# Shaping a minibinder against a cyanobacterial PIN domain

The target is a PIN domain-containing protein from Cyanophyceae, possibly a single domain of it. The site spans several helices and their adjoining loops, where hydrophobic side chains lie among charged ones.

Target sequence: MTVVLDTCALIWWSLDPDLLSAPAKVVCYEMELKKNGLIASISLWEIALKVQRGKLDLGVDLDLYIDTLLRSNVVRVVPIDVGLWVESVRLDWEHRDPADRVVVALAKQHEAQLLTKDAVIQDFYLKTVW

Starting minibinder, 84 residues: MDEKLDELQKEIKDIKEALFKLAKEGKGSEEEIKKLEKELKKVQKEAVKYIKENYPGILKERPDDGRFYDIVLEALYEEAKENQ

Co-folded model of the target and the binder:
Amino acid sequence: MTVVLDTCALIWWSLDPDLLSAPAKVVCYEMELKKNGLIASISLWEIALKVQRGKLDLGVDLDLYIDTLLRSNVVRVVPIDVGLWVESVRLDWEHRDPADRVVVALAKQHEAQLLTKDAVIQDFYLKTVW
Amino acid sequence: MDEKLDELQKEIKDIKEALFKLAKEGKGSEEEIKKLEKELKKVQKEAVKYIKENYPGILKERPDDGRFYDIVLEALYEEAKENQ
């Protein structure tokens, strides 16, 4: 089964996996074995923005972080095509954050588990894990 | 073909499979899980060191301070294979 990570889950998995909950760690071990993780490209935009604003310290250069992530092949970065943007808008959900809507639309499209601590997402998408 | 690199990667895979199985079956104590996680980090550090020593110049600017070891190790492994 495919696993989608939201931005915060990606940050914790990649930088400080001890902060993952026990169920989240289990999902990540399976993801690492199967190399079946997905992230929406907007999550990397959010990370880049947090780094630029001084709100996130990767401990390495941003370009090196991204290159290392991509070369690992554990997760694939999914570009957001027109169809995914449209599906994100069509979600019958009052939550307005575009990144969250895209991540949920991606998870729904793949019938995937979604790794997220965000209660607002958890209330809407049933296949969430934390 | 680098047998040592393959053995290290297999050992890491086996530990991750054991961790997943213990967690899914609900049989692992916190102590058993922590012991396996410590062993995993030890083997991952050994693998990173082996790659950096035996494939000099590959990914040498990447961190080896324990953060995102799985990502670093997989990237180093793929790059090492490309240089064989």
């Amino acid at each position: 089964m495919t696993v989608v990570l939201d931005t915060c889950a990606l940050i914790w998995w990649s930088l400080d996996p001890d902060l993952l909950s026990a169920p989240a760690k289990v999902v990540c071990y399976e993801m690492e074995l199967k190399k079946n993780g997905l992230i929406a490209s907007i999550s990397l935009w959010e990370i880049a923005l947090k780094v630029q604003r001084g709100k996130l310290d990767l401990g390495v250069d941003l370009d090196l972080y991204i290159d290392t992530l991509l070369r690992s092949n554990v997760v694939r970065v999914v570009p957001i095509d027109v169809g995914l943007w449209v599906e994100s808008v069509r979600l019958d959900w009052e939550h307005r954050d575009p990144a969250d809507r895209v991540v949920v639309a991606l998870a729904k499209q793949h019938e995937a588990q979604l790794l997220t601590k965000d209660a607002v997402i958890q209330d809407f998408y049933l296949k969430t894990v934390w | 073909m680098d047998e040592k690199l393959d053995e290290l990667q297999k050992e890491i895979k086996d530990i991750k499979e054991a961790l997943f199985k213990l967690a899914k079956e609900g049989k692992g104590s916190e102590e058993e899980i922590k012991k396996l996680e410590k062993e995993l980090k030890k083997v991952q550090k050994e693998a990173v060191k082996y790659i950096k020593e035996n494939y000099p110049g590959i990914l040498k600017e990447r961190p080896d301070d324990g953060r995102f070891y799985d990502i670093v190790l997989e990237a180093l492994y793929e790059e090492a294979k490309e240089n064989q």

The binder's first two helices face the target helix bearing V26, Y29, E30, E32 and L33. Its long loop and third helix meet a neighbouring surface around target W13, L15, T68 and R71.

All structures here, and every gain, loss or neutral effect, are computational estimates rather than measurements. Each trial modifies the baseline, meaning the best design so far. Substitutions are always in the binder, and target residues are labelled as such.

## Trial 1: L19->I

L19, in helix 1, rests against target Y29. Carrying L19->I, the design is predicted to bind more strongly than the starting one, and becomes the baseline. Isoleucine keeps the contact, and binder K16 now reaches the same ring. Branching nearer the backbone may fit this surface better.

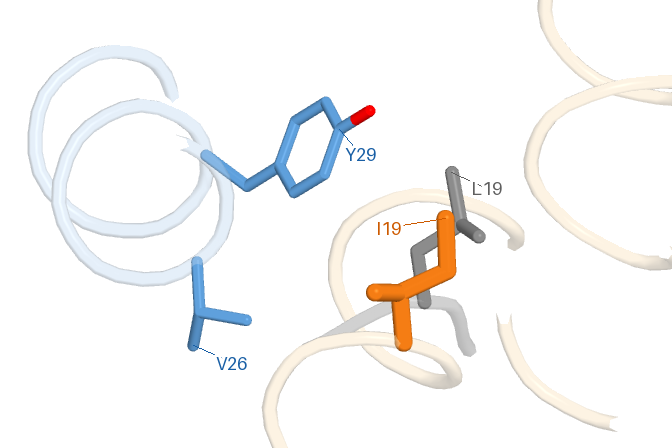
L19->I beside target V26 and Y29, with the old side chain gray, the new one orange and target residues blue. Only one of the repeated predictions is pictured each time, with dashes for its possible hydrogen bonds; the text follows the consensus of the predictions, so the two can differ.

## Trial 2: K16->L

K16, in helix 1, lies along target Y29 and L33 and forms a salt bridge with target E32. When you put in K16->L, predicted affinity falls sharply, so lysine stays. The binder shifts, and leucine touches only target Y29. Losing the charge pair is a likely cause.

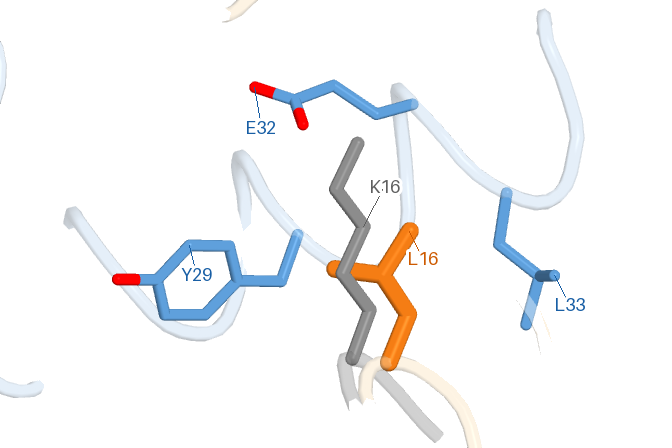
K16->L with target Y29, E32 and L33.

## Trial 3: A80->Y

A80, in helix 3, sits against target G59. Following A80->Y, modelled binding is essentially unchanged, and the baseline stands. In a shifted pose, tyrosine meets target L15 and D16, while contacts form elsewhere with target T68 and R71. This looks like an exchange between comparable arrangements.

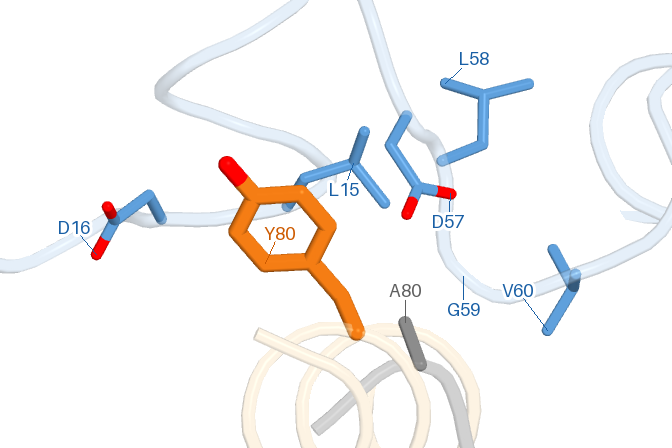
A80->Y with target L15, D16 and the loop from D57 to V60.

## Trial 4: A80->L

The same alanine beside target G59 now becomes leucine. With A80->L, the design is expected to bind about as well as the baseline, which is kept. Leucine finds no lasting partner, though the binder moves and gains contacts with target S14, T68 and L69. Position 80 seems to matter little here.

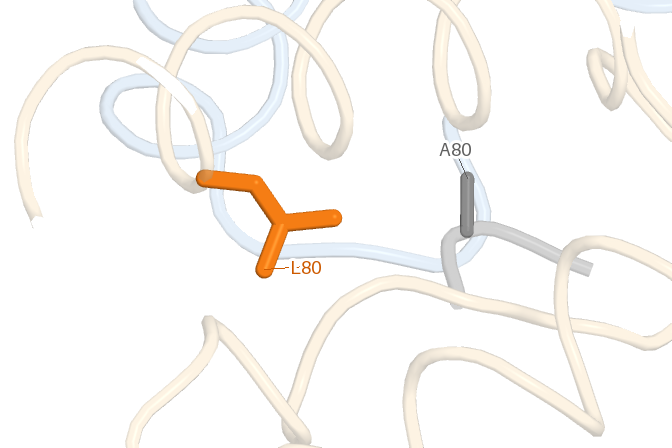
A80->L, with the old binder laid onto the new pose and no target residue near enough to draw.

## Trial 5: E37->Y

E37, in helix 2, hydrogen-bonds to target Y29. When you introduce E37->Y, computed affinity drops steeply, and the substitution is discarded. The complex cannot be modelled reliably, so there are no new contacts to interpret.

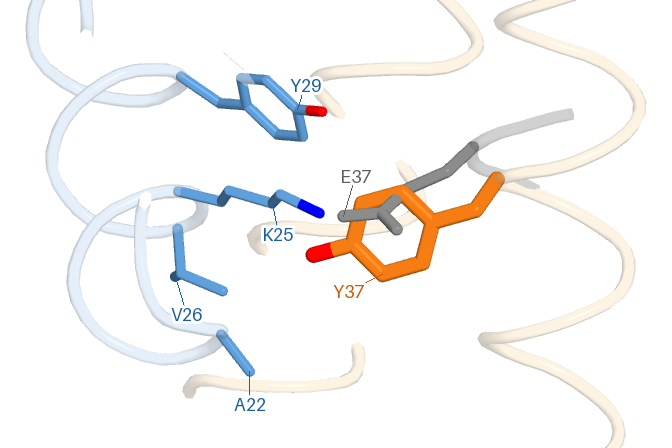
E37->Y with target A22, K25, V26 and Y29.

## Trial 6: K16->Q

Glutamine replaces the lysine that pairs with target E32 and touches target Y29 and L33. Following K16->Q, predicted binding is severely impaired, and K16 remains. The pose shifts, leaving glutamine with just a hydrogen bond to target E32. A neutral amide apparently cannot replace lysine's charge and long aliphatic stem.

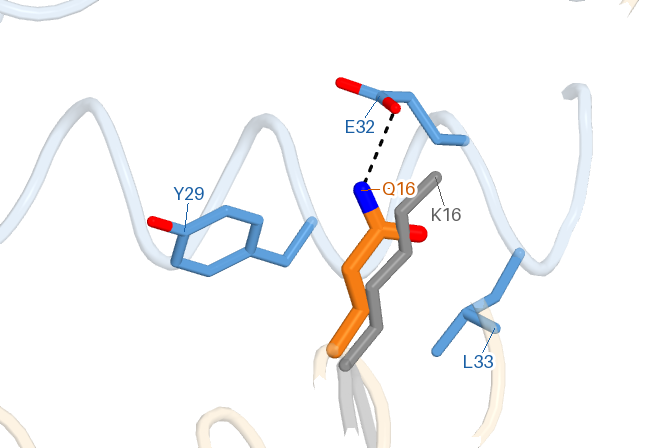
K16->Q with target Y29, E32 and L33.

## Trial 7: E37->Y/L40->V

Both helix 2 residues meet target Y29, E37 by hydrogen bonding and L40 by nonpolar contact. Carrying E37->Y/L40->V, the design is predicted to be a far weaker binder and is dropped. Both replacements touch that ring, and tyrosine also reaches target K25, but the hydrogen bond disappears and the pose shifts. New loop contacts do not compensate. Given trial 5, tyrosine alone could explain the loss.

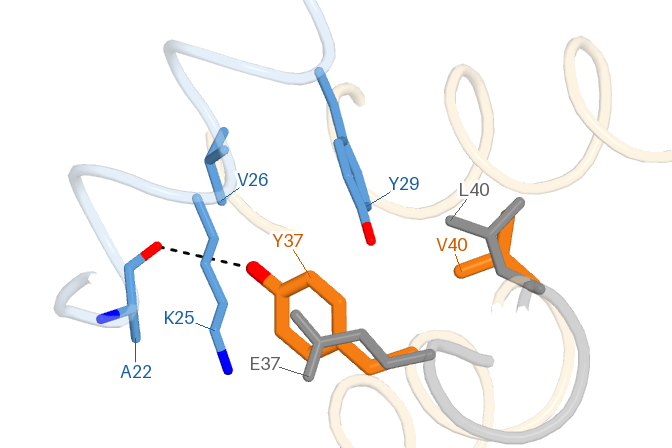
E37->Y/L40->V with target A22, K25, V26 and Y29.

## Trial 8: F20->I

F20, in helix 1, covers target V26 and E30. When you put in F20->I, predicted affinity rises, giving a new baseline. Isoleucine lies against target Y29 and E30, and the binder resettles. Its K24 now pairs with target E30, its Y69 hydrogen-bonds to target R71, and its L73 meets target T68. The smaller side chain may allow better seating across the site.

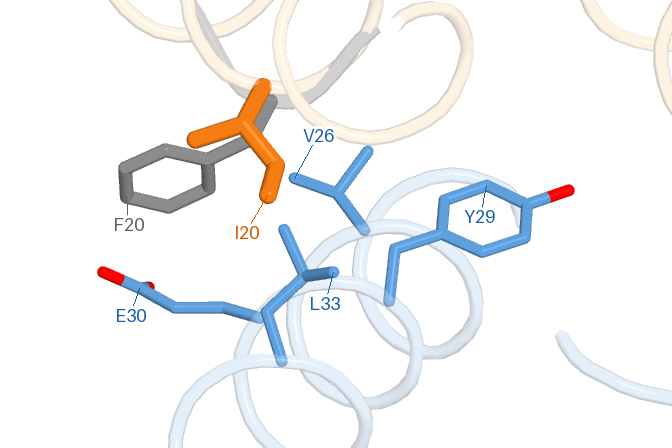
F20->I with target V26, Y29, E30 and L33.

## Trial 9: K13->M/L73->Q

K13, in helix 1, touches target L33, while L73, in helix 3, sits among target W13, T68 and S72. Following K13->M/L73->Q, computed binding is about the same, and neither is kept. Methionine preserves the contact with target L33, though binder K16 loses it. Glutamine leaves target W13, stays against target T68 and hydrogen-bonds to target S72, perhaps an even trade.

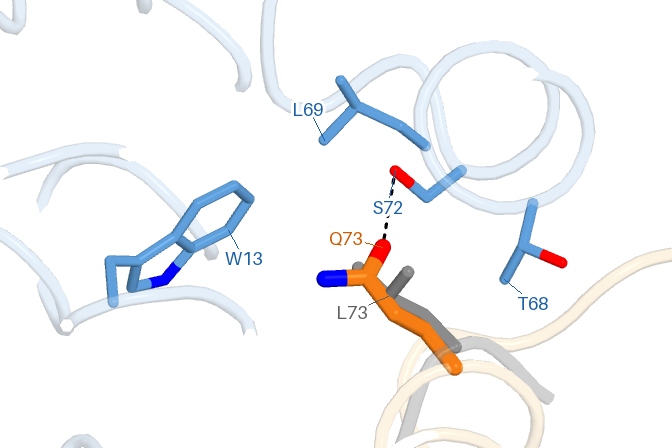
L73->Q with target W13, T68, L69 and S72.

## Trial 10: I19->V/K41->N

I19 contacts target Y29, and K41, in helix 2, forms a salt bridge with target D18. Carrying I19->V/K41->N, the design is expected to bind much like the baseline, which stands. Valine still reaches the ring, while asparagine has no stable partner and binder Y69 loses its hydrogen bond to target R71. The salt bridge appears dispensable, at least in this pairing.

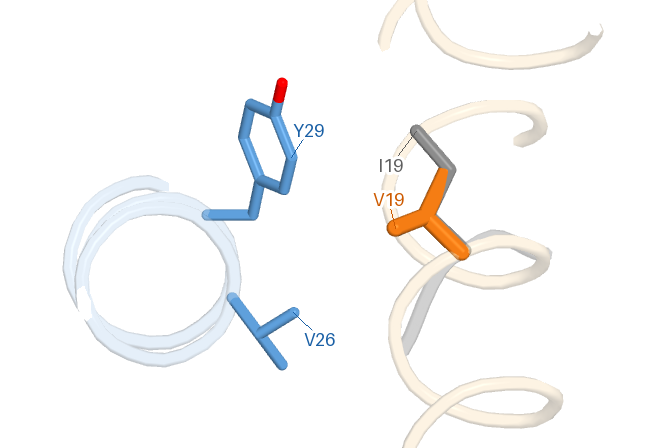
I19->V with target V26 and Y29.

## Trial 11: K16->Y/Y69->Q

K16 pairs with target E32, while Y69, in the loop, hydrogen-bonds to target R71 and touches target S72. When you introduce K16->Y/Y69->Q, modelled affinity falls, and the pair is rejected. The new tyrosine lies across target Y29, E32 and L33, and glutamine meets target K35 and S72. Despite gains elsewhere, the salt bridges from binder positions 16 and 24 are gone. That fits the earlier K16 results, although glutamine may contribute.

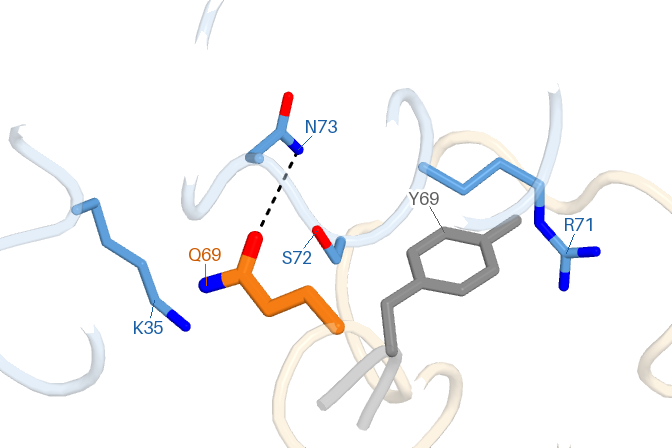
Y69->Q with target K35, R71, S72 and N73.

## Trial 12: E37->Q

E37 both leans on and hydrogen-bonds to target Y29. Following E37->Q, predicted binding is essentially unchanged, so glutamate stays. Glutamine preserves both interactions, although contacts with target T68 and R71 lapse elsewhere. Set beside the tyrosine results, this suggests that shape and hydrogen bonding matter more here than charge.

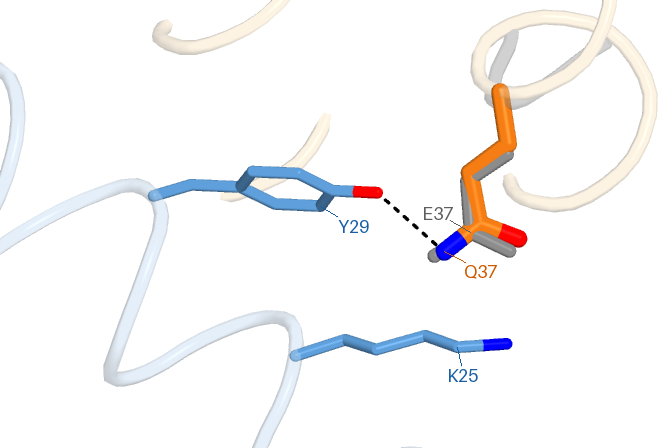
E37->Q with target K25 and Y29.

## Trial 13: Y69->D/V72->L

Y69 engages target R71 and S72, whereas V72, in helix 3, only grazes target T68. Carrying Y69->D/V72->L, the design is predicted to bind more strongly and becomes the baseline. Aspartate touches target S72 and hydrogen-bonds to target N73. Leucine lies against target R71, which gains hydrogen bonds to the backbone of binder I58 and L59. Better enclosure of this arginine may explain the gain, but neither substitution can be credited alone.

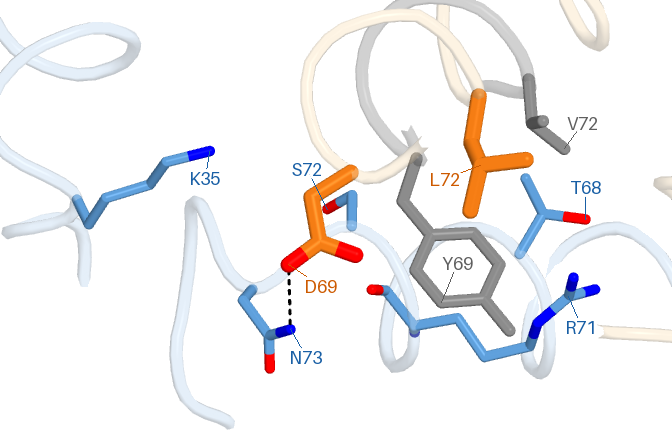
Y69->D/V72->L with target K35, T68, R71, S72 and N73.

## Trial 14: L73->G

L73 now nestles among target W13, L69 and S72. When you put in L73->G, computed affinity falls, and leucine is retained. Glycine makes no persistent contact, and binder K81 loses its salt bridge with target D16. Removing the side chain probably leaves this patch uncovered and may also loosen the helix.

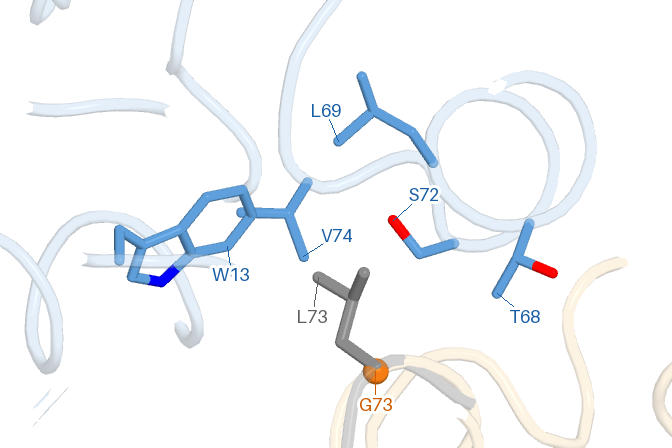
L73->G with target W13, T68, L69, S72 and V74.

## Trial 15: L73->M/Q84->R

L73 occupies that same patch, while the terminal Q84 touches target G59 and hydrogen-bonds to the backbone of target D57. Following L73->M/Q84->R, modelled binding improves, and both enter the baseline. Methionine keeps leucine's partners and adds target S14 and T68. Arginine runs along target D57 to G59, hydrogen-bonds to the backbone of target L15, and replaces binder K81 in pairing with target D16. Longer reach plausibly helps, though the two contributions cannot be separated.

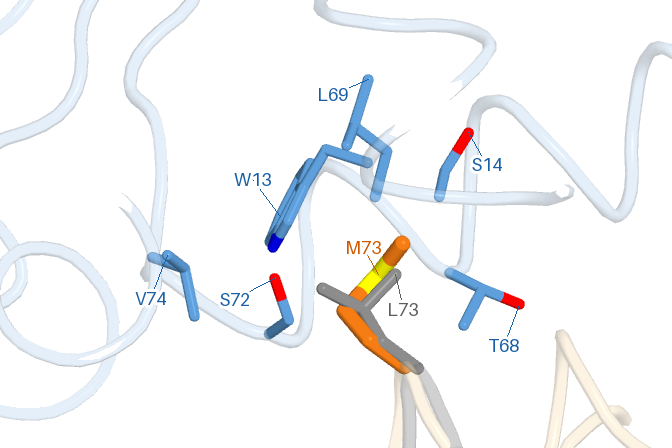
L73->M with target W13, S14, T68, L69 and S72.

## Trial 16: Y77->R

Y77, in helix 3, rests on target L15 and P17. With Y77->R, the design is expected to bind about as well as the baseline, so tyrosine stays. Arginine keeps those contacts, hydrogen-bonds to the backbone of target W13 and S14, and pairs with target E32. Binder L72 and M73 lose some packing, which may offset these additions.

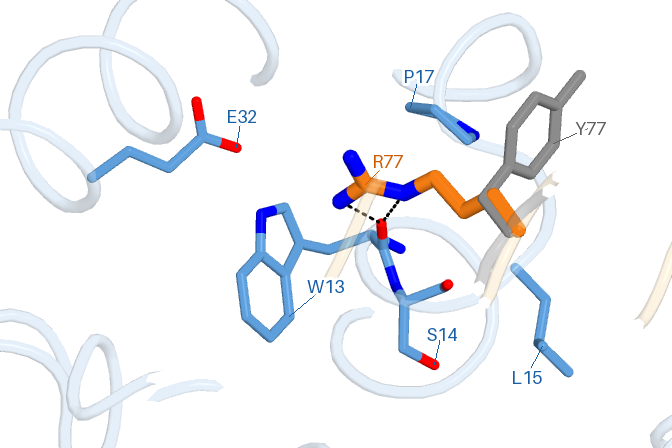
Y77->R with target W13, S14, L15, P17 and E32.

## Trial 17: D70->E

D70, in the loop, forms a salt bridge with target K35. When you introduce D70->E, predicted affinity holds, and the baseline is kept. The bridge survives, binder L72 gains contact with target T68, and binder D69 loses its hydrogen bond to target N73. Either acid seems to serve.

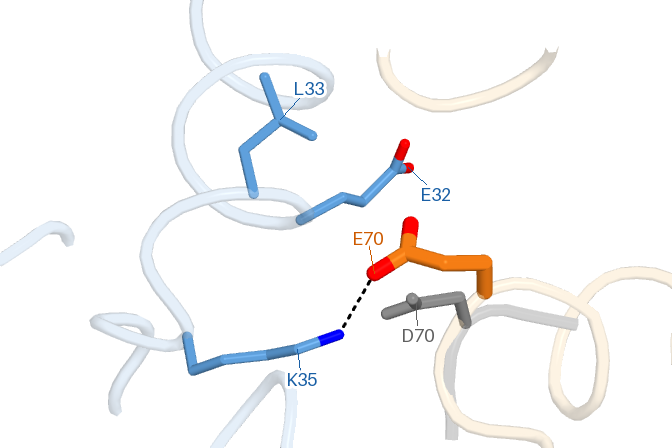
D70->E with target E32, L33 and K35.

## The final design and what the target wants

The best design comes from trial 15 and carries L19->I/F20->I/Y69->D/V72->L/L73->M/Q84->R. It is predicted to bind far better than the start, with a confidently modelled interface.

Final sequence: MDEKLDELQKEIKDIKEAIIKLAKEGKGSEEEIKKLEKELKKVQKEAVKYIKENYPGILKERPDDGRFDDILMEALYEEAKENR

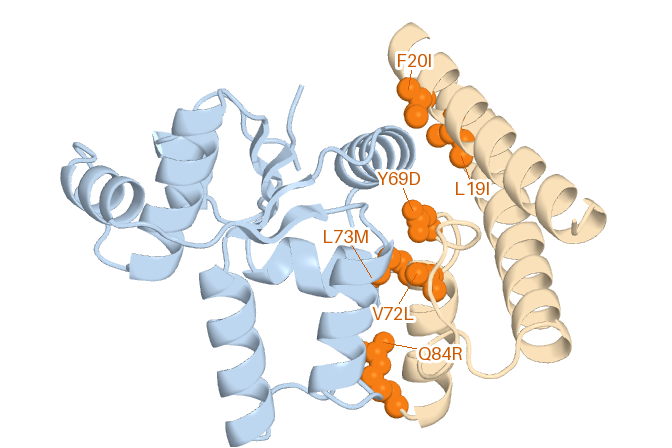
The final complex, with the target pale blue, the binder pale orange and side chains that differ from the start as orange spheres.

Around target Y29, the predictions favor compact, branched hydrophobic residues at binder positions 19 and 20, lysine at 16 to pair with target E32, and glutamate or glutamine at 37 to hydrogen-bond to the tyrosine.

On the neighbouring surface, they favor a side chain at binder position 73 long enough to reach the patch around target W13 and S72. Methionine there, together with arginine at 84 facing target D16, fares best. Aspartate at binder position 69 and leucine at 72 are likewise favored as a pair, beside target N73 and R71.

The models argue against replacing binder K16 with a neutral residue, placing tyrosine at 37, or reducing 73 to glycine. Binder positions 13, 41, 70, 77 and 80 tolerate the substitutions tried, and added contacts alone do not guarantee stronger predicted binding.